Mutations in a minibinder designed against RsfS

The target was RsfS, a ribosomal silencing factor from Bacillota. Its binding site comprised the face of a beta sheet, the adjoining loops and a helical stretch rich in aromatic and leucine side chains.

Target sequence: MDKDSAELTLKILKILDDKKALELKALFVGELTTVADYFVIASGTSTTHVKSLCDEVLERLAEEGVTVNHIEGYNSATWILMDYGSIVVHIFTKDERNFYSLERLWGDAKEIALDNVIFD

Starting binder sequence (70 residues): DDLPELLFAFARIMTLDISRRSKNKKLVKKIIEIFKKMIKAKDSNEIRKLFKELLELLFEAKKEIKKQQQ

Here is the predicted structure of the unmutated complex.
């Protein structure tokens, strides 16, 4: 398990929680797919909230010298994908998340326990 | 509307991953056929519905791969 990616995942979770993201989930998928090591999944209450969550992650990670590779879906903001390489962040509106139920594809993935997260 | 581009990118990555790992050639062919329909579709709602259908097939394939690894 890559410790730097795990630490970054925890930071992303904290950022999303600070901005009141709903249904926060982080999955270790490195043994299940070649796409990434971690998926972070969150819901926003509106497309405006989804954009705000994306903006906050982007800004706070940039302040630490971490730049995103790609962002997809920002304009529509019913589903934004942020590609940080080993970590992929998915931010949905609640309806779009329910429509796809995307996390079923990794239902056997180990979920990172949020109650074990060290807060800043 | 940039949602279709996200759906194509995600679908492409997942289809390639599953097609390399699955031994069920019939299911893989079905997944590829749905992905091809997505690419040809012009309506955003049609693309969204085909993507959902693709996800169901991908879920089925992942279940079979898990059984093969056990």
């Amino acid at each position: 398990m890559d410790k730097d990616s795990a630490e970054l995942t925890l930071k992303i979770l904290k950022i999303l929680d600070d901005k009141k993201a709903l249904e926060l989930k982080a999955l270790f998928v490195g043994e299940l797919t070649t796409v990434a090591d971690y998926f972070v999944i969150a819901s926003g209450t509106s497309t405006t909230h989804v954009k705000s969550l994306c903006d906050e992650v982007l800004e706070r990670l940039a302040e630490e010298g971490v730049t995103v590779n790609h962002i997809e879906g920002y304009n529509s903001a019913t589903w934004i994908l942020m590609d940080y390489g080993s970590i992929v962040v998915h931010i949905f509106t609640k309806d779009e998340r329910n429509f796809y139920s995307l996390e079923r594809l990794w239902g056997d993935a180990k979920e990172i326990a949020l109650d074990n997260v060290i807060f800043d | 509307d940039d949602l279709p581009e996200l759906l194509f990118a995600f679908a492409r990555i997942m289809t390639l991953d599953i097609s390399r790992r699955s031994k069920n050639k019939k299911l893989v062919k079905k997944i590829i056929e749905i992905f091809k329909k997505m690419i040809k579709a012009k309506d955003s709602n049609e693309i969204r519905k085909l993507f959902k259908e693709l996800l169901e097939l991908l879920f089925e394939a992942k279940k079979e791969i898990k059984k093969q690894q056990q």

Binder helix 1 lay across the sheet around target W79, while helix 3 ran along target F99, Y100 and L105. All structures and binding effects described here were computed, not measured. Each mutant was made from and compared with the working design, the best binder up to that point, and mutations were carried forward only where stated.

1. Introducing K to Y at position 62 gave tighter predicted binding. This helix 3 lysine had rested against target L105 and hydrogen-bonded to its backbone. Tyrosine instead met target L32, T33 and W106, with a hydrogen bond to T33. A ring bearing a hydroxyl probably suited this partly nonpolar patch, and the mutation was kept.

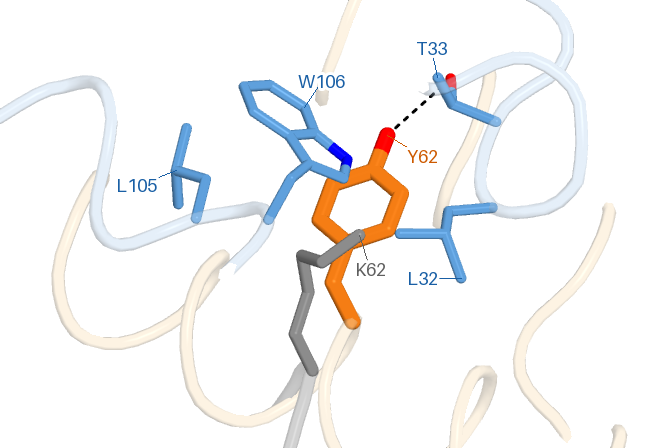
K to Y at position 62, with the old side chain gray, the new one orange, and target L32, T33, L105 and W106 blue. Only one of the repeated predictions is pictured each time, with dashes for its possible hydrogen bonds; the discussion ignores those that don't recur across predictions.

2. Here L to K at position 6 sharply lowered predicted binding. The helix 1 leucine had sat against target E72, W79, I80 and L81, whereas the mutant could not be placed reliably on the target. Burying a charge on this largely hydrophobic surface was a likely cost.

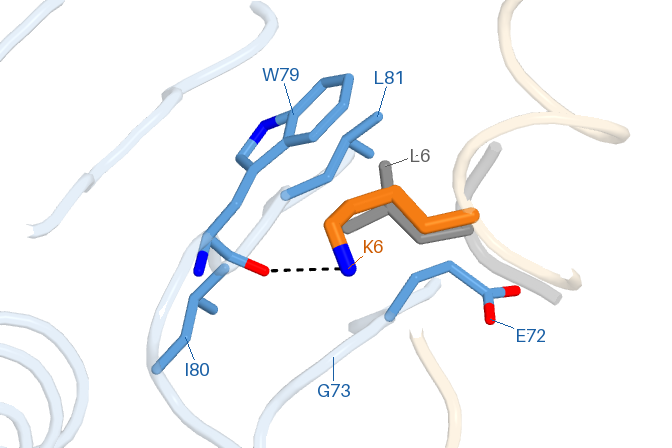
L to K at position 6, near target E72, W79, I80 and L81.

3. The binder carrying L to Y at position 6 was predicted to fall far short of the working design. Again no dependable binding arrangement emerged. Together with the lysine result, this suggested that the space beside target W79 and L81 favored a compact, nonpolar side chain.

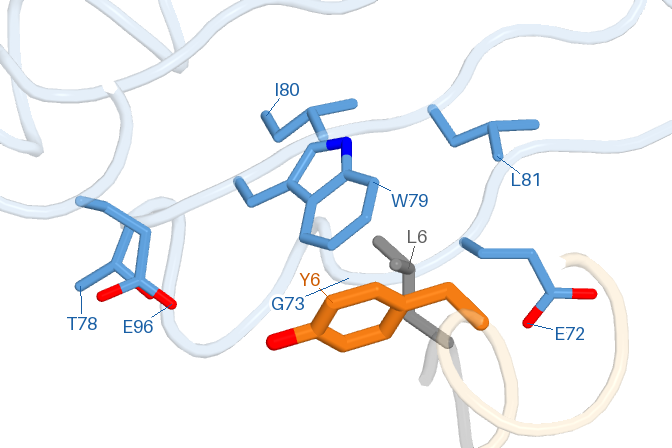
L to Y at position 6, with target residues including E72, W79 and L81.

4. Following I to Y at position 13 and D to S at position 17, the target was expected to be bound less well. Tyrosine retained isoleucine's contact with target V35 and added a hydrogen bond to T33, but serine gave up aspartate's hydrogen bonds to target T33 and T34. Releasing that loop may have outweighed the gain, although neither helix 1 mutation was tested alone.

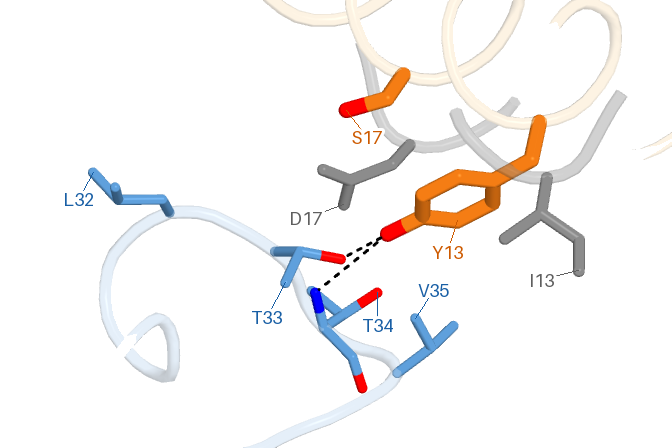
I to Y at position 13 and D to S at position 17, beside target L32 through V35.

5. With K to F at position 52, modelled binding diminished. Both side chains lay against target F99, but only lysine hydrogen-bonded to its backbone. Binder L6 also lost contact with target I80, and binder M14 with target V35, so the bulky ring on helix 3 may have shifted the fit of helix 1.

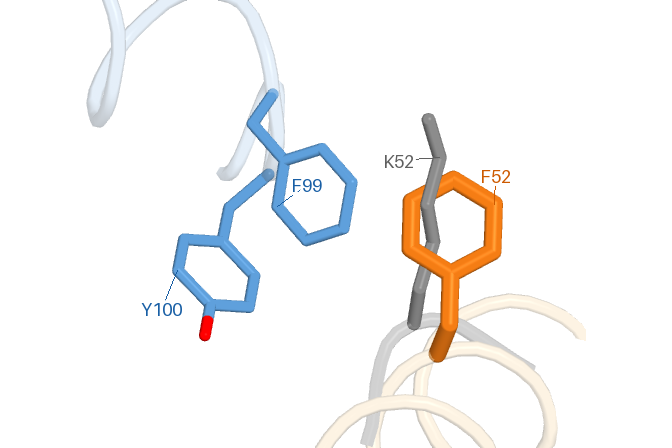
K to F at position 52, next to target F99 and Y100.

6. Introducing M to L at position 14 tightened computed binding. Leucine kept methionine's contact with target W106 but not with V35, while binder F10, one helical turn away, gained contacts with target F39 and L81. The shorter, branched side chain may have let that phenylalanine settle closer to the sheet. The mutation joined the working design.

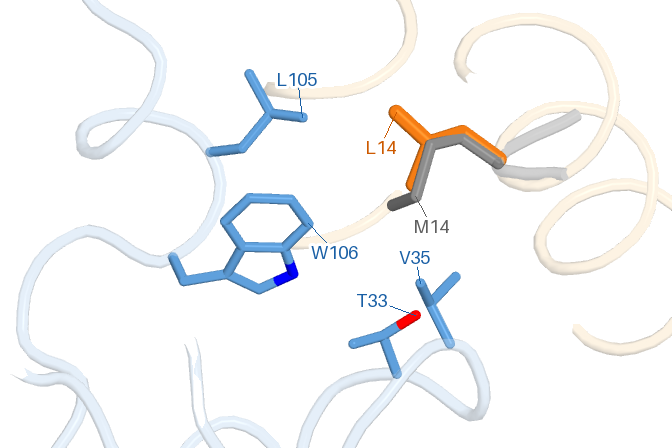
M to L at position 14, among target T33, V35, L105 and W106.

7. Here Q to N at position 69 kept predicted binding steady. Glutamine, at the end of helix 3, had only grazed target E31, and the shorter asparagine made no lasting contact. Some packing by that helix against target L32 and L102 also disappeared, without evident cost.

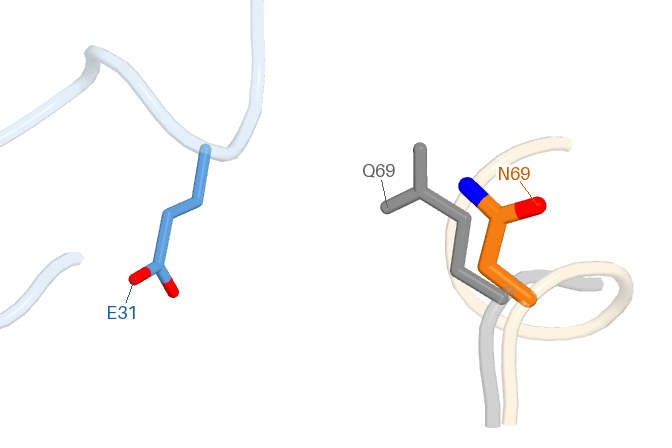
Q to N at position 69, with target E31.

8. The binder carrying I to R at position 13 outperformed the working design in predicted binding. Arginine preserved isoleucine's packing against target V35, hydrogen-bonded to that residue's backbone and formed a salt bridge with target D83. Its long stem apparently supplied the nonpolar contact while bringing a positive charge to the acid. The mutation was retained.

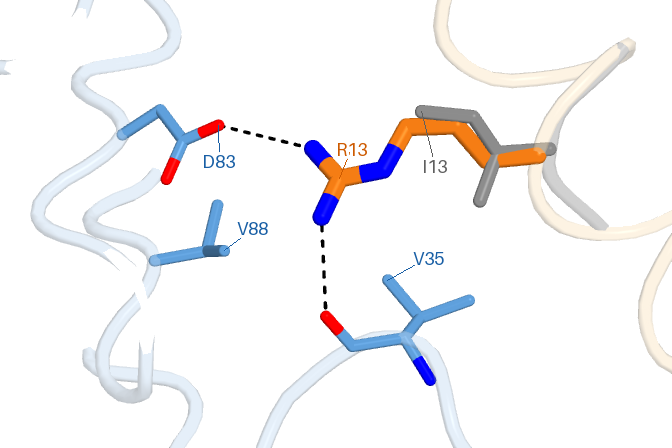
I to R at position 13, near target V35, D83 and V88.

9. Following D to T at position 2, the target was predicted to be bound far more weakly. Aspartate, at the start of helix 1, had hydrogen-bonded to the backbone of target Y74, N75 and S76 and to the S76 side chain. Threonine merely brushed this loop, presumably because a lone hydroxyl could not replace a carboxylate as an acceptor.

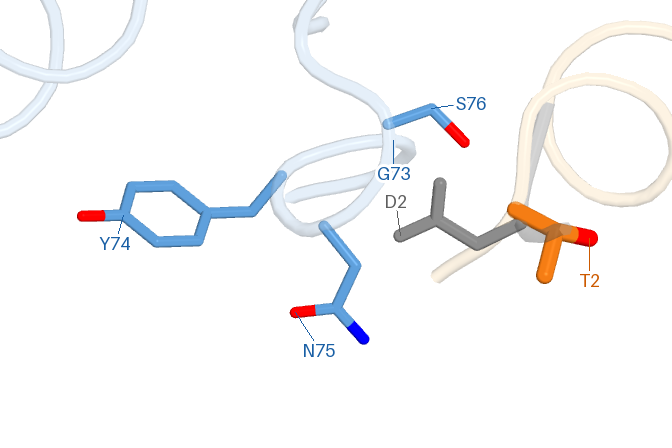
D to T at position 2, beside target G73 through S76.

10. With L to W at position 7 and R to N at position 13, modelled binding diminished greatly. Tryptophan kept leucine's contact with target W79 but lost Y100, while asparagine scarcely reached target V35 and forfeited the salt bridge to D83. Binder K52 also came close to the like-charged target R104. Either the added bulk or the lost arginine could have contributed.

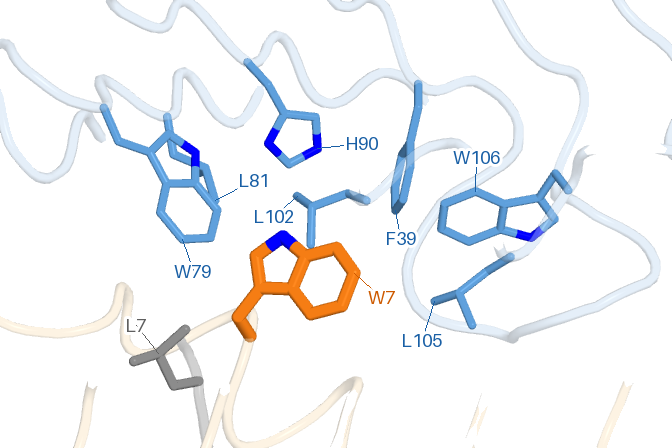
L to W at position 7, with the old binder laid onto the new pose, near target residues including F39, W79, L81 and H90.

11. Introducing Q to N at position 69 again, now with R13 in the binder, left predicted binding about the same. The faint contact with target E31 vanished as before, consistent with this helix end contributing little.

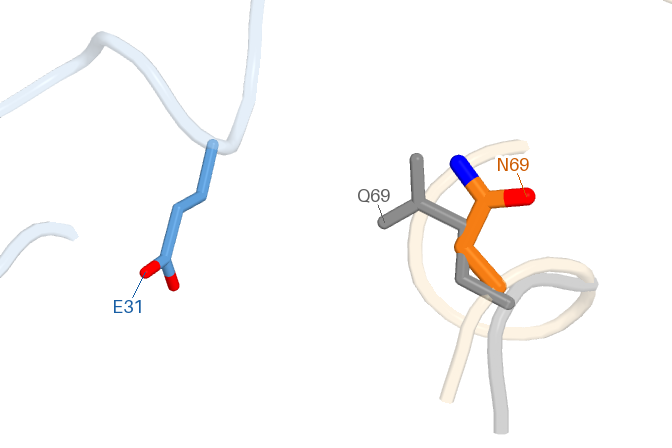
Q to N at position 69, alongside target E31.

12. Here S to A at position 19 held computed binding steady. Neither residue engaged the target consistently from this helix 1 position, and alanine's greater tendency to form helices brought no apparent benefit.

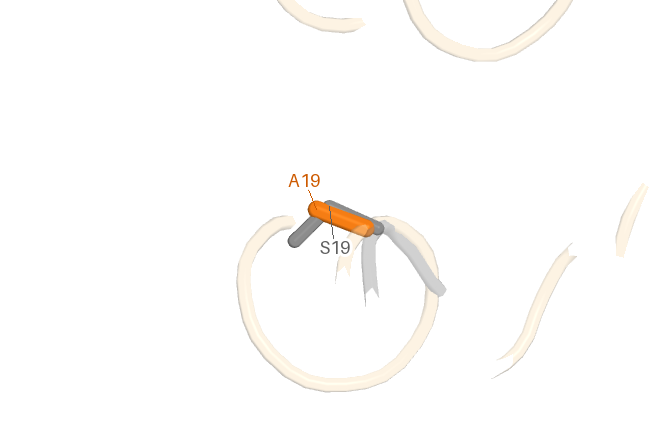
S to A at position 19, with no target residue close enough to draw.

13. The binder carrying A to S at position 9 and F to A at position 59 was predicted to outperform the working design. Serine turned a marginal contact with target E72 into a hydrogen bond. On helix 3, alanine kept phenylalanine's contact with target L105 but not R104, and binder E56 lost its salt bridge to that arginine. The new bond, the reduced bulk or both may have helped, and the pair was carried forward.

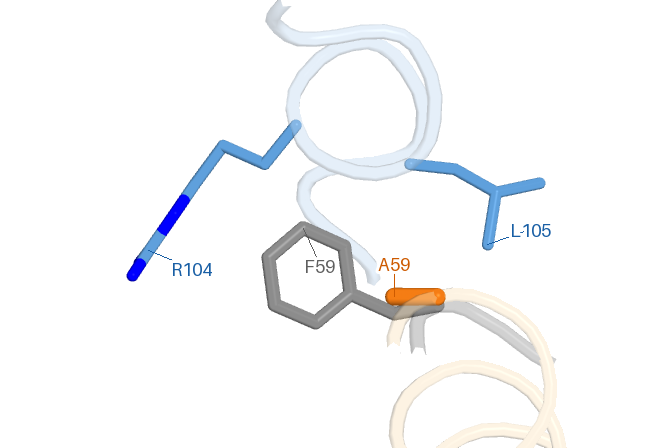
F to A at position 59, next to target R104 and L105.

14. Following L to E at position 7, the target was expected to be bound less tightly. Glutamate still lay against target W79 and Y100 and gained a hydrogen bond to Y100, but it brought a negative charge near target E96. Binder D1 and D2 also lost some of their hold on the target loop from G73 to S76. Repulsion and this loosening were both plausible costs.

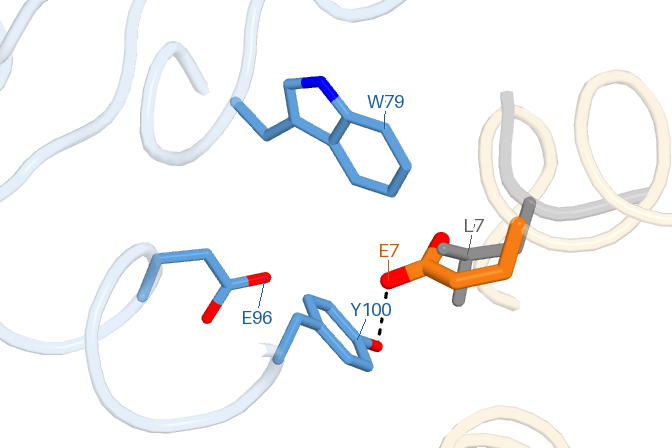
L to E at position 7, among target W79, E96 and Y100.

15. With L to F at position 3, predicted binding fell steeply. Leucine had rested on target W79, whereas phenylalanine lay against E96 and Y100, and the backbone of binder D2 lost its hydrogen bond to target S76. The larger ring probably did not fit leucine's place and disturbed the start of helix 1.

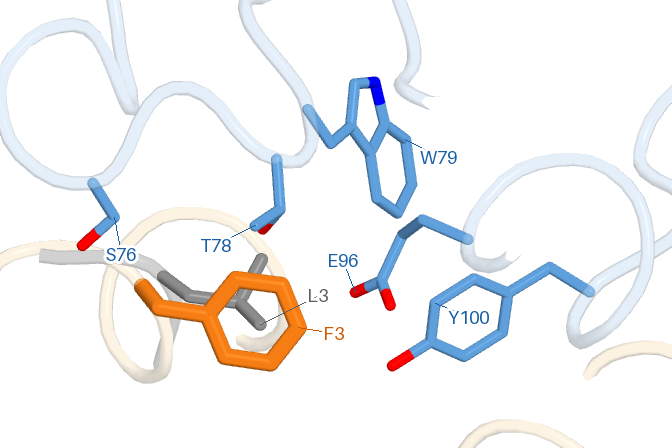
L to F at position 3, near target S76, W79, E96 and Y100.

16. Introducing K to V at position 52 and Q to N at position 69 gave essentially unchanged modelled binding. Valine lost lysine's hydrogen bond to the target F99 backbone but touched both F99 and Y100, and binder R48 gained a hydrogen bond to target Y100. These gains, absent with phenylalanine in mutant 5, may have compensated. The asparagine again stayed clear of the target.

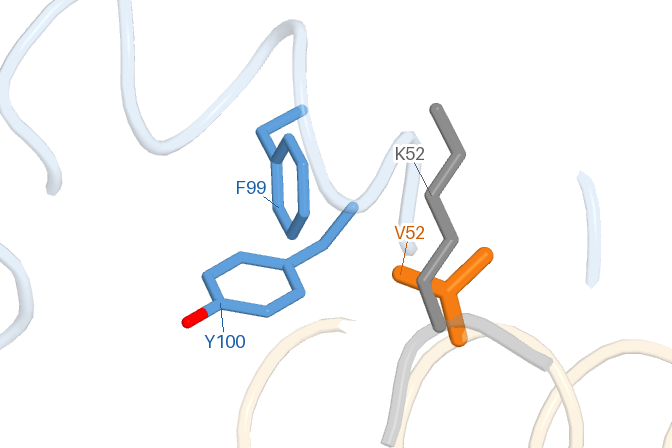
K to V at position 52, beside target F99 and Y100.

17. Here D to G at position 2 lowered predicted binding. Aspartate's hydrogen bonds to target Y74, N75 and S76 disappeared, as did the bond from binder D1 to target S76, leaving glycine just within reach of target G73. This again pointed to a need for the carboxylate, though the contacts did not explain why glycine cost less than threonine.

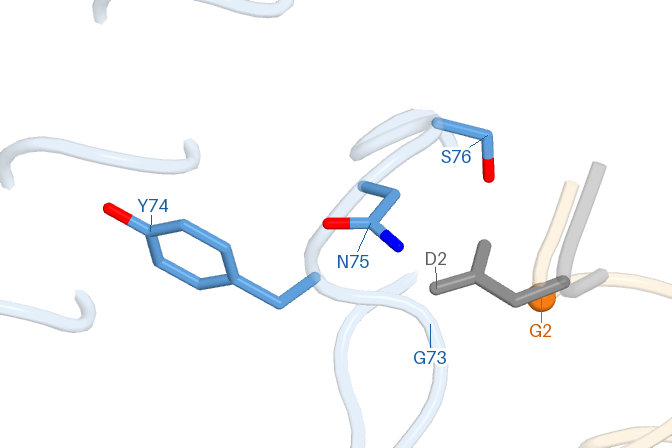
D to G at position 2, with target G73 through S76.

18. The binder carrying L to E at position 7 and R to A at position 48 roughly matched the working design in predicted binding. Glutamate hydrogen-bonded to target Y100 but left W79, and alanine kept arginine's contact with target F99 while losing the salt bridge to E96. Unlike in mutant 14, glutamate was not close to target E96, so removing the arginine may have allowed a less repulsive arrangement.

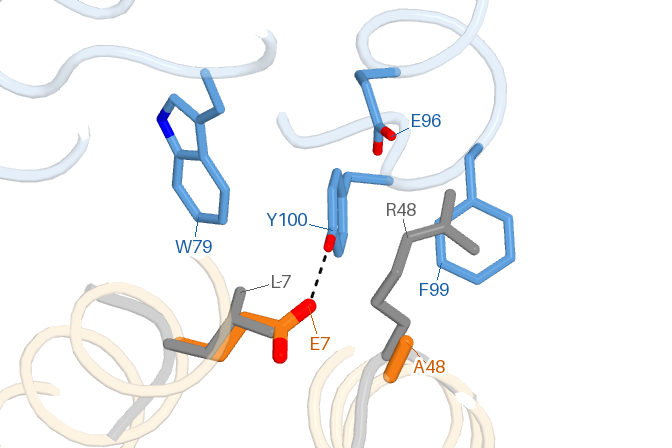
L to E at position 7 and R to A at position 48, with target W79, E96, F99 and Y100.

The best design overall was mutant 13, which had a confidently modelled interface and was predicted to bind far better than the starting binder. It combined A to S at position 9, I to R at position 13, M to L at position 14, F to A at position 59 and K to Y at position 62.

Final binder sequence: DDLPELLFSFARRLTLDISRRSKNKKLVKKIIEIFKKMIKAKDSNEIRKLFKELLELLAEAYKEIKKQQQ

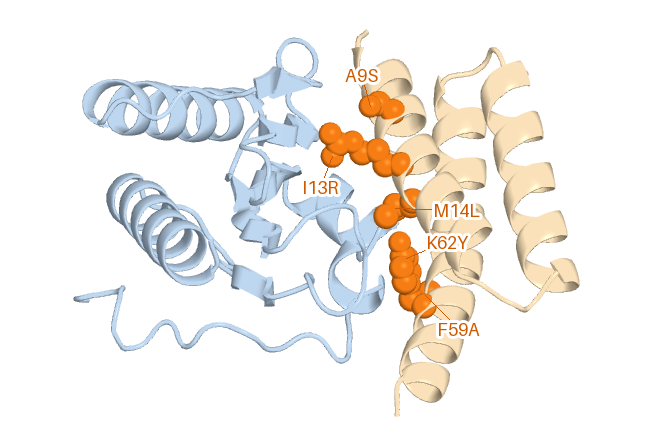
The final complex, with the target pale blue, the binder pale orange and side chains that differ from the start as orange spheres.

Against RsfS, the predictions favored a closely fitted hydrophobic center. Binder leucines at positions 3, 6 and 7 surrounded target W79, binder F10 lay on the sheet, and binder L14 met target W106. Binder F51 and L55 covered target Y100, although, like F10, they were never varied.

Around that center, the predictions favored specific polar partners: aspartate at position 2 for the target loop from Y74 to S76, arginine at position 13 for target D83, and tyrosine at position 62 for target T33 and W106. Support for binder S9, D17 and A59 came only from paired mutations, while positions 19 and 69 tolerated the small changes tried. The predictions argued against aromatic rings at positions 3, 6 and 52, lysine at position 6, glutamate at position 7 while binder R48 remained, and removal of the carboxylate at position 2.